How does an antibody grip a surface that mixes exposed strand backbone, aromatic side chains and polar loops? The greasy parts need covering, while each buried polar group needs a partner to replace water. That was the problem posed by this site on an inhibitor I9 domain-containing protein from Colletotrichum.

The target sequence was: MGSPSGTLRPRASSNFMGLRATGFPPSMTPQEKHLFCDRVNSATTRISSTMAASETPEGYIFVVYFHKTAAADALALLRAADIRVRGHEIQFSWH

The starting antibody Fv was: VH: EVQLVQSGAEVKKPGESLKISCKGSGYSFSYYLLGWVRQMPGKGLEWMGIIGPGKGEARYSPSFQGQVTISADKSITTAYLQWSSLKASDTAMYYCARFVLPEGKTYWGQGTLVTVSS VL: DIVMTQTPLSSPVTLGQPASISCRSSQSLDRGGGFRSLSWLQQRPGQPPRLLIYDVSKRFSGVPDRFSGSGAGTDFTLKISRVEAEDVGVYYCMQQNYISATFGGGTKVEIK

In silico complex, binder last:
């Protein structure tokens, strides 16, 4: 949202460009991580913005999009997609 | 082991084109951000731009927008930095780096020296 | 864009003595939606940069514990508790968010 005067953050969309994926089973393999990223990409193909992902030491996967509204659109699609890894339901939220 | 291996040094003349490469291995190339960094002789590091290799979408520093093209070929896990017409001021060391968000880990290539002189 | 200002430009140090390098950002790094990061790079003479510290204070794998990072907001510090000959080089702070980065101007550490 573009901000009129008085708003604390003039570019609110920069605070909403990244998502957090949680709920992974323990001991994720590199192949499982890659397949997870493929599923995210497949579930969000209508979104034109590129997607990138990174593993974190806390055990969640950070997902980032280049375009302002892409993360919000992706979040809705990803929550609807019911993505699972080894039967564990993956939850998506704002980072 | 994450590795970024860059193409070899180049000696070019002003006006010539050039495409240098950065091959990534040891990670899921398509899903991690890759950036290019310039270091002019005796100077510091300058961010040039970044690419999401899966869709090949690049974002550029304002100083480099329109000056270079960043691209990737995910089938051979390789990113590229390209000039259509080199200038003597393009003489520099160029690094590729893999960026791991949000904590900010980086993995660096060995560098490609580009020398442009008449 | 966020401007990163490093001081000092040069830090001549006696072997075995500490060195301290400061980095100041033009905006608080705490305010960028929770994923802005501050890291420290080392560039030895003739070598590419390598990561020392990420996420303000976390040492990268293989980095000796004489290197430490600290800070918050706009002010960040890299400390070398006891400088060794292999620590000669240029040190850069770097801030990064999701699609952009900026570097400090660099600090040369040298043995006097």
């Amino acid at each position: 949202m573009g901000s009129p005067s008085g708003t604390l953050r003039p570019r609110a969309s920069s605070n909403f460009m990244g998502l957090r994926a949680t709920g992974f089973p323990p001991s994720m393999t590199p192949q499982e991580k890659h397949l997870f990223c493929d599923r995210v990409n497949s579930a969000t193909t209508r979104i034109s913005s590129t997607m990138a992902a990174s593993e974190t030491p806390e055990g969640y996967i950070f997902v980032v999009y280049f375009h302002k509204t892409a993360a919000a659109d992706a979040l809705a699609l990803l929550r609807a997609a019911d993505i699972r890894v080894r039967g564990h339901e993956i939850q998506f939220s704002w980072h | 082991e994450v590795q970024l291996v860059q193409s070899g040094a180049e000696v070019k003349k002003p006006g010539e084109s050039l495409k240098i490469s950065c091959k990534g291995s040891g990670y899921s190339f398509s899903y991690y951000l890759l950036g290019w960094v310039r270091q002019m002789p005796g100077k510091g590091l300058e961010w040039m731009g970044i690419i999401g290799p899966g869709k090949g979408e690049a974002r550029y520093s304002p100083s480099f927008q329109g000056q270079v093209t960043i691209s990737a070929d995910k089938s051979i896990t390789t990113a590229y930095l390209q000039w259509s017409s080199l200038k003597a001021s393009d003489t520099a060391m160029y690094y590729c780096a893999r960026f791991v968000l949000p904590e900010g880990k980086t993995y660096w290539g060995q560098g490609t020296l580009v020398t442009v002189s008449s | 864009d966020i401007v990163m200002t490093q001081t000092p430009l040069s830090s001549p140090v006696t072997l075995g003595q500490p060195a301290s390098i400061s980095c100041r950002s033009s905006q608080s790094l705490d305010r960028g939606g929770g994923f802005r990061s501050l890291s420290w790079l080392q560039q030895r003479p003739g070598q590419p940069p390598r990561l020392l510290i990420y996420d303000v204070s976390k040492r990268f794998s293989g980095v000796p514990d004489r290197f430490s990072g600290s800070g918050a907001g706009t002010d960040f510090t890299l400390k070398i508790s006891r400088v060794e000959a292999e620590d000669v080089g240029v040190y850069y702070c770097m801030q990064q968010n999701y699609i952009s980065a900026t570097f400090g101007g660099g600090t040369k550490v040298e043995i006097k």

Every structure and outcome here came from computational prediction, with nothing measured. H: and L: mark the antibody's heavy and light chains, target residues have no prefix, and numbering is sequential along each chain. Each step edited the best design so far, the baseline.

The first step was H:Y31W/L:F35Y. H:Y31 lay against H34, C37, D38 and M51, hydrogen-bonding to D38 and pairing backbones with A53, while L:F35 touched H95. Predicted affinity decreased relative to the baseline, and the pair was dropped. No reliable pose emerged, so the cause remained open, although tryptophan lacks tyrosine's hydrogen-bonding hydroxyl.

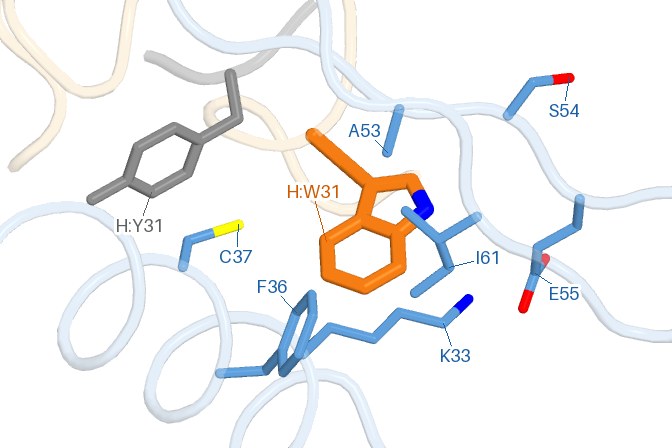
H:Y31W is shown near C37, A53 and E55, with the old side chain gray, the new one orange and target residues blue. Dashes in these pictures mark polar contacts in a single prediction; the text follows the consensus of the predictions, so the two can differ.

Next came H:G52L/H:L101W. The glycine grazed T50 and F66, and the leucine contacted F62 while its backbone bonded to S54. Modelled binding was severely impaired, and the baseline stood. The complex could not be placed with confidence, but either enlargement might have caused crowding.

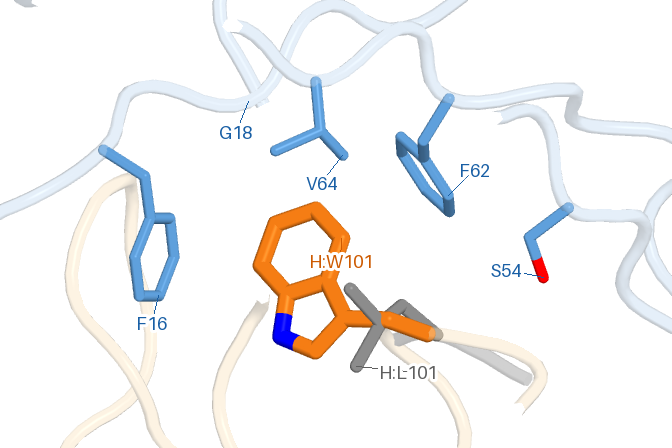
H:L101W is shown with S54, F62 and V64.

H:A58T changed a residue in heavy CDR2 that had no consistent target contact. With this edit, the predicted interaction was reinforced, and it entered the baseline. The threonine only brushed F66, too little to explain the gain.

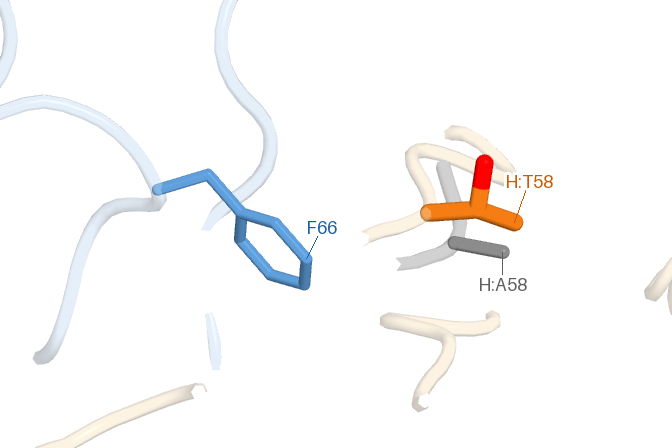
H:A58T is shown beside F66.

H:G54L/L:G33N/L:N97D replaced residues that lightly touched T50, R11 and N15, respectively. Taken as a set, the edits appeared to favor binding in the model, and all were kept. H:L54 now packed against N41 and M51, L:N33 skimmed S13, N15 and H95, and L:D97 made no stable contact. Nearby, the H:G52 backbone gained a hydrogen bond to T50. Leucine plausibly filled space beside the methionine, though no edit's share was isolated.

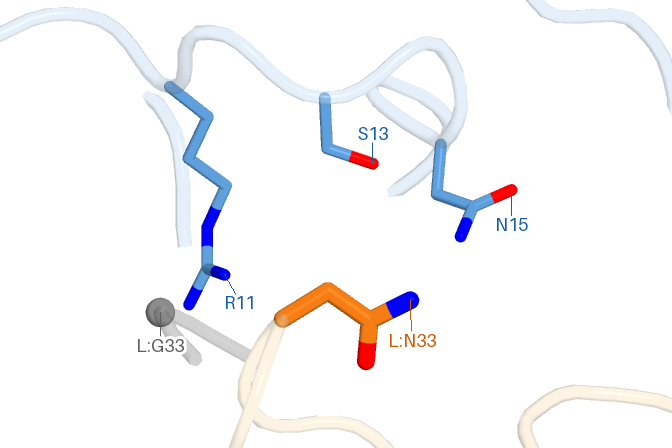
L:G33N is shown near R11, S13 and N15, with the old binder laid onto the new pose.

H:G52T/L:G34W altered that T50-bonded glycine and another that grazed H95. Checked in silico, the pair looked like a major downgrade and was discarded. Threonine bonded to T50 and packed against T50 and F66, and tryptophan met H95. However, H:K55 lost hydrogen bonds to T45 and T50, and H:R59 lost its bond to F66, suggesting that the branched side chain disturbed its loop.

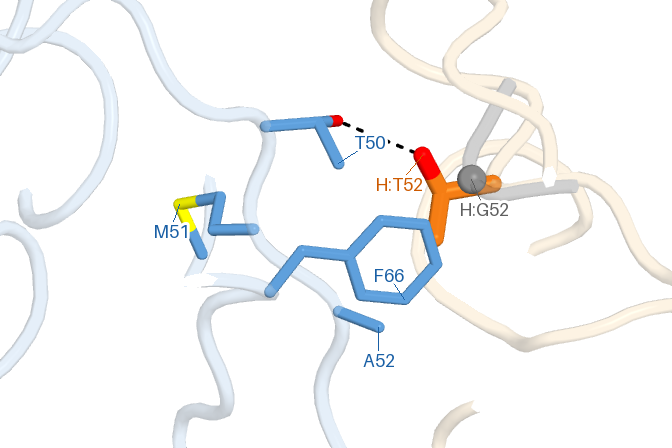
H:G52T is shown among T50, M51, A52 and F66.

In H:Y32K/L:G32S, the outgoing tyrosine rested on A53 and hydrogen-bonded to E55, while the glycine had no regular partner. Computed affinity increased over the baseline, and both edits were carried forward. Lysine bonded to the A53 backbone, whereas serine stayed off the target. A flexible, positive donor probably suited a strand offering backbone carbonyls and the acidic E55.

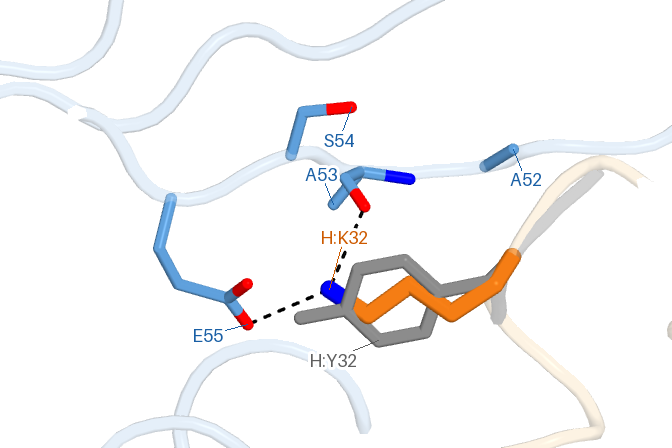
H:Y32K is shown along A52, A53, S54 and E55.

H:G52N changed only the glycine whose backbone held T50. Predicted binding was greatly impaired, so glycine stayed. Asparagine bonded to T50 and the M51 backbone, but the pose shifted, breaking the bonds from H:K32 to A53, H:K55 to T50 and H:E57 to H67. Making room for a side chain apparently cost more than its contacts repaid.

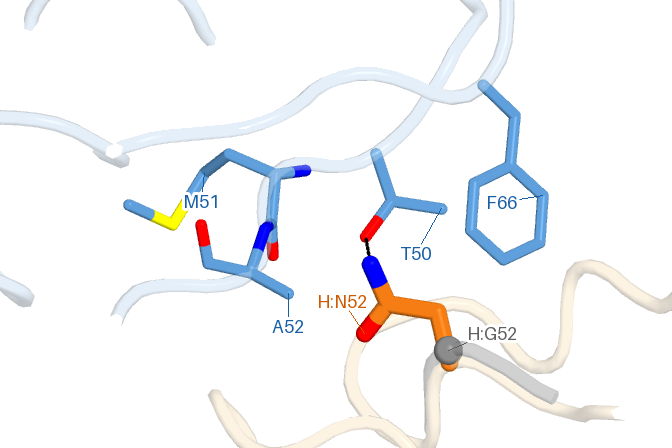
H:G52N is shown with T50, M51, A52 and F66.

L:R31N/L:F35Y replaced an arginine without lasting contacts and a phenylalanine lying against N15, F16, G18, F62 and H95. Through these edits, the modelled interaction was reinforced, giving a new baseline. L:N31 remained unengaged, while L:Y35 retained most of the ring's packing and added a hydrogen bond to the G18 backbone. That bond was a plausible contributor, though removing the arginine may also have mattered. In hindsight, H:Y31W became the likelier culprit in the first step.

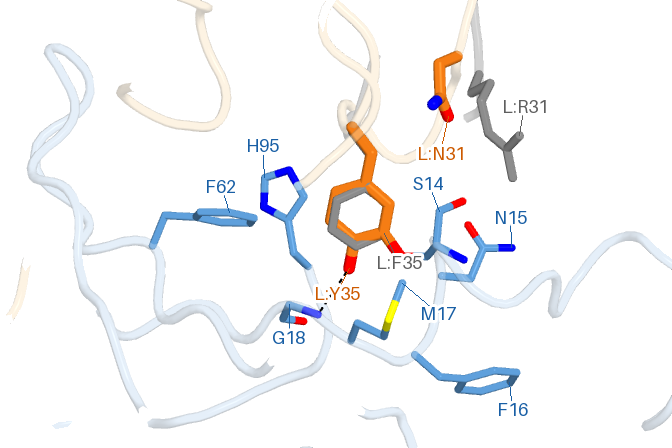
L:F35Y/L:R31N is shown with N15, G18, F62 and H95.

The following step was H:S30A/H:K32Y/H:T58S. Serine and threonine just reached M51 and F66, respectively, while the lysine bonded to A53 and by now formed a salt bridge with E55. Taken together, the edits appeared to disfavor predicted binding strongly and were rejected. The peripheral contacts persisted, but tyrosine merely packed against A53, pointing to the lysine's lost polar interactions as a likely cause.

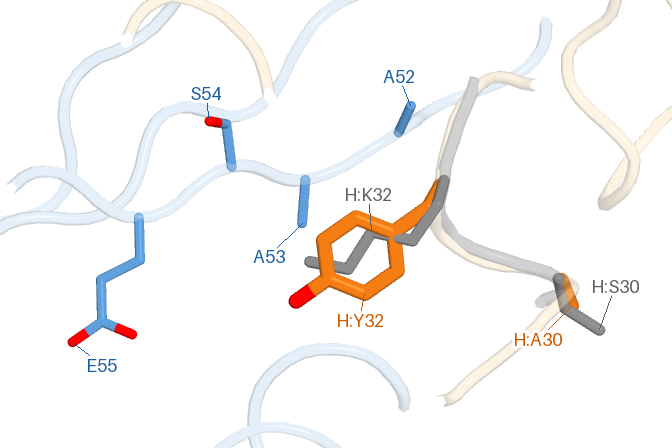
H:K32Y/H:S30A is shown with A53, S54 and E55.

H:L54G/L:N33G/L:Y35F restored starting residues. Leucine had covered N41 and M51, asparagine had bonded to S14 and H95, and tyrosine had bonded to G18. In silico, this looked like a steep downgrade, and the baseline held. The glycines made only glancing contacts, and phenylalanine kept packing without the G18 bond. Loosening both chains at once probably explained the size of the loss.

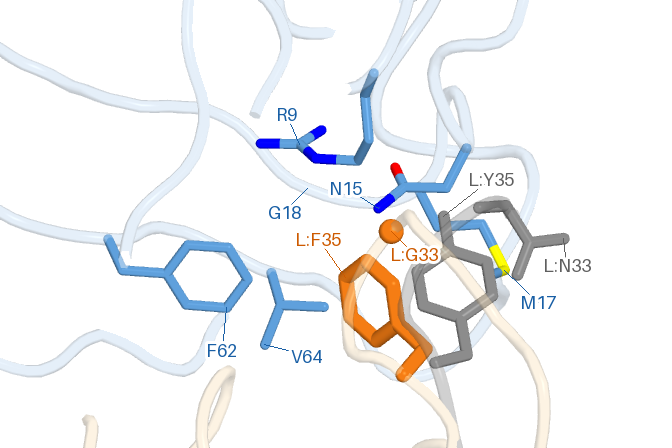
L:Y35F/L:N33G is shown near N15, G18 and F62, with the old binder laid onto the new pose.

L:Y35F/L:I99T changed the G18-bonded tyrosine along with an isoleucine resting on F66. Predicted affinity fell below that of the baseline, and neither edit was kept. Phenylalanine lost its contacts with S14 and G18, while threonine still touched F66. The missing hydroxyl, a less hydrophobic partner for F66, or both could have been responsible.

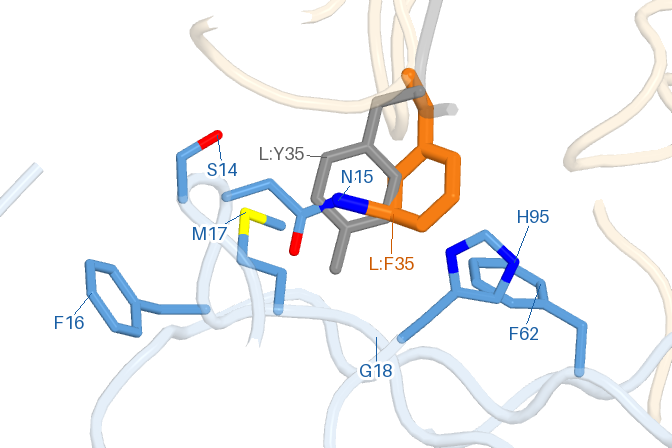
L:Y35F is shown with S14, G18, F62 and H95.

L:N33Q lengthened the amide residue that bonded to S14, lay against N15 and made a backbone hydrogen bond with H95. Computed binding was essentially preserved, and the baseline kept asparagine. Glutamine only grazed H95, which suggested that the contacts it gave up contributed little net benefit.

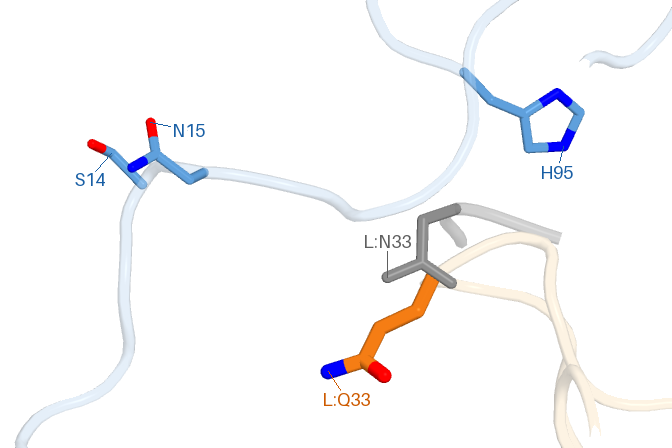
L:N33Q is shown near S14, N15 and H95.

H:G56T replaced a heavy CDR2 glycine in faint contact with T50. Owing to this edit, the predicted interaction was badly undermined, and glycine was retained. Threonine found no steady partner, and contacts from H:Y31 to D38, H:K32 to A53 and H:I50 to F66 disappeared. The loop may have needed a backbone shape that glycine adopts more easily.

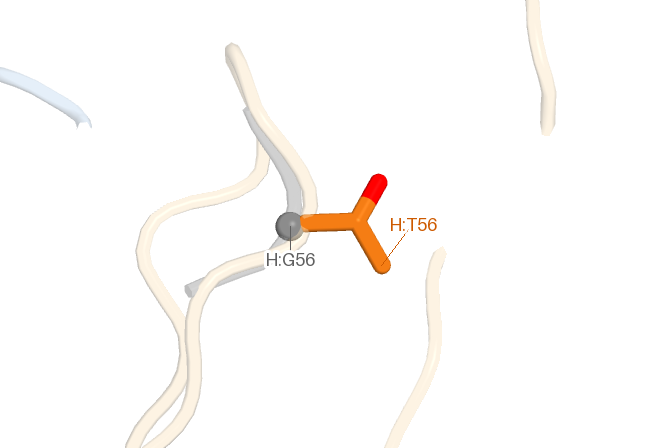
H:G56T is shown with no target residue close enough to draw.

H:L54H/L:N33P/L:Y35W revisited the leucine on N41 and M51, the asparagine beside S14 and the tyrosine spanning G18, F62 and H95. As a group, the edits appeared to disfavor modelled binding and were set aside. Histidine bonded to N41 but left M51, proline held on to H95, and tryptophan packed against R11 instead of tyrosine's partners. The larger ring perhaps did not fit, though the effects could not be separated.

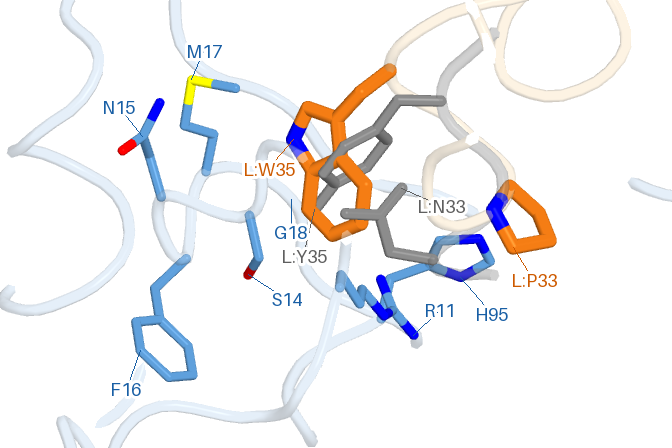
L:Y35W/L:N33P is shown with R11, S14, G18 and H95.

H:K32Y then came alone, replacing the lysine that linked the A53 backbone and E55. Checked computationally, it looked like a large downgrade, so lysine remained. Tyrosine lay against A53 with neither polar interaction, and H:K55 lost its bond to T45. This isolated the lysine's value and supported the idea that charge pairing and backbone bonding outweighed ring packing here.

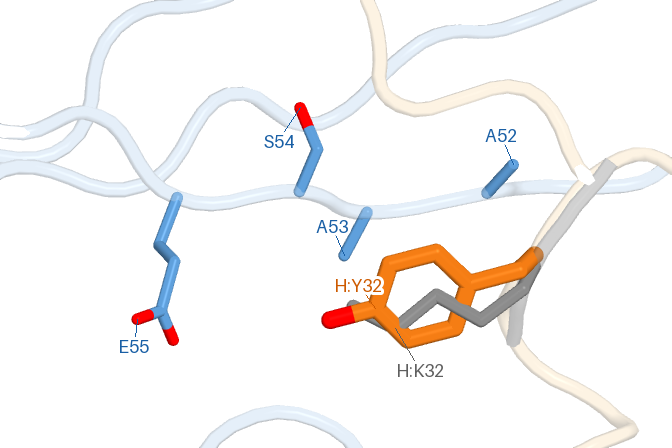
H:K32Y is shown beside A52, A53, S54 and E55.

H:K55R/L:Y35F removed the tyrosine hydroxyl near G18 and exchanged a lysine that bonded to the T45 and I47 backbones and contacted S48 and T50. Expected affinity decreased against the baseline, which was retained. Arginine added a bond to the S48 backbone, but the pose moved, H:G52 lost its bond to T50, and L:F35 made none to G18. Either edit could have carried the cost.

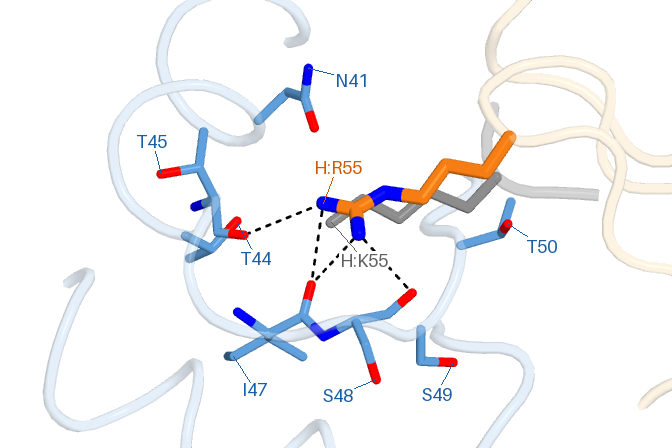
H:K55R is shown with T45, I47, S48 and T50.

H:S28Q/H:K55T changed a serine bonded to H34 and the same lysine reaching T45 and I47. Under these edits, predicted binding was sharply impaired, and both were discarded. Glutamine kept the H34 bond and added one to the K33 backbone, while threonine engaged only T50. It was probably too short to reach the loop's carbonyls, although harm from the glutamine could not be excluded.

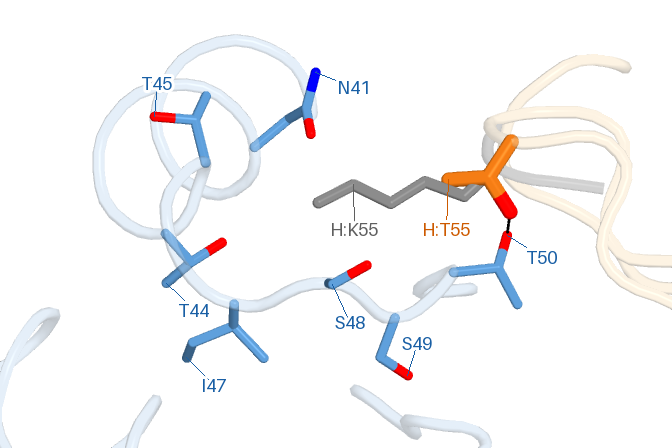
H:K55T is shown with T45, I47, S48 and T50.

The best design overall therefore carried H:Y32K/H:G54L/H:A58T and L:R31N/L:G32S/L:G33N/L:F35Y/L:N97D. It had a confidently modelled interface and was predicted to bind far better than the start.

Its sequence was: VH: EVQLVQSGAEVKKPGESLKISCKGSGYSFSYKLLGWVRQMPGKGLEWMGIIGPLKGETRYSPSFQGQVTISADKSITTAYLQWSSLKASDTAMYYCARFVLPEGKTYWGQGTLVTVSS VL: DIVMTQTPLSSPVTLGQPASISCRSSQSLDNSNGYRSLSWLQQRPGQPPRLLIYDVSKRFSGVPDRFSGSGAGTDFTLKISRVEAEDVGVYYCMQQDYISATFGGGTKVEIK

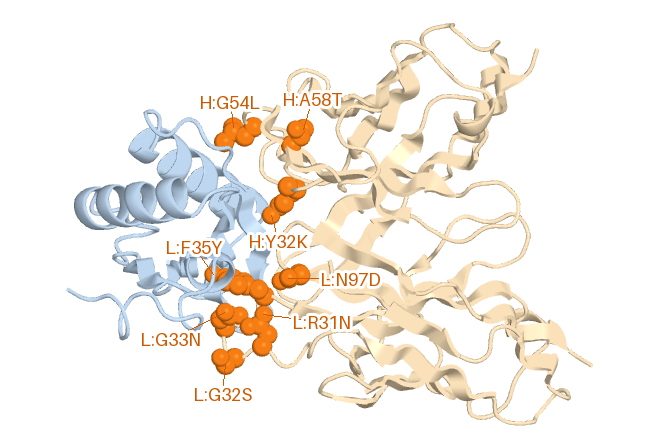
The whole final complex is shown with the target pale blue, the binder pale orange and side chains that differ from the start as orange spheres.

So what did this target want? The predictions favored donors able to reach its exposed backbone. The clearest case was lysine at H:32, serving both A53 and the charge of E55. Combined edits also supported lysine at H:55 for the T45 and I47 backbones, and tyrosine at L:35 for G18.

Around these, the favored design placed H:Y31 against the helix bearing D38, H:L54 on M51, H:L101 and L:Y98 over F62 and V64, and H:L33, H:I50 and L:I99 around F66. H:E57 and H:R59 supplied hydrogen bonds to H67, although they, like several of the packing residues, were never varied.

The predictions tolerated glutamine at L:33 but argued strongly against replacing the glycines at H:52 and H:56 or returning tyrosine to H:32. Less directly, they disfavored tryptophan at H:31, H:101 and L:35, and loss of the L:Y35 hydroxyl. Above all, they favored adding contacts while leaving the fit of heavy CDR2 against the T50 loop intact.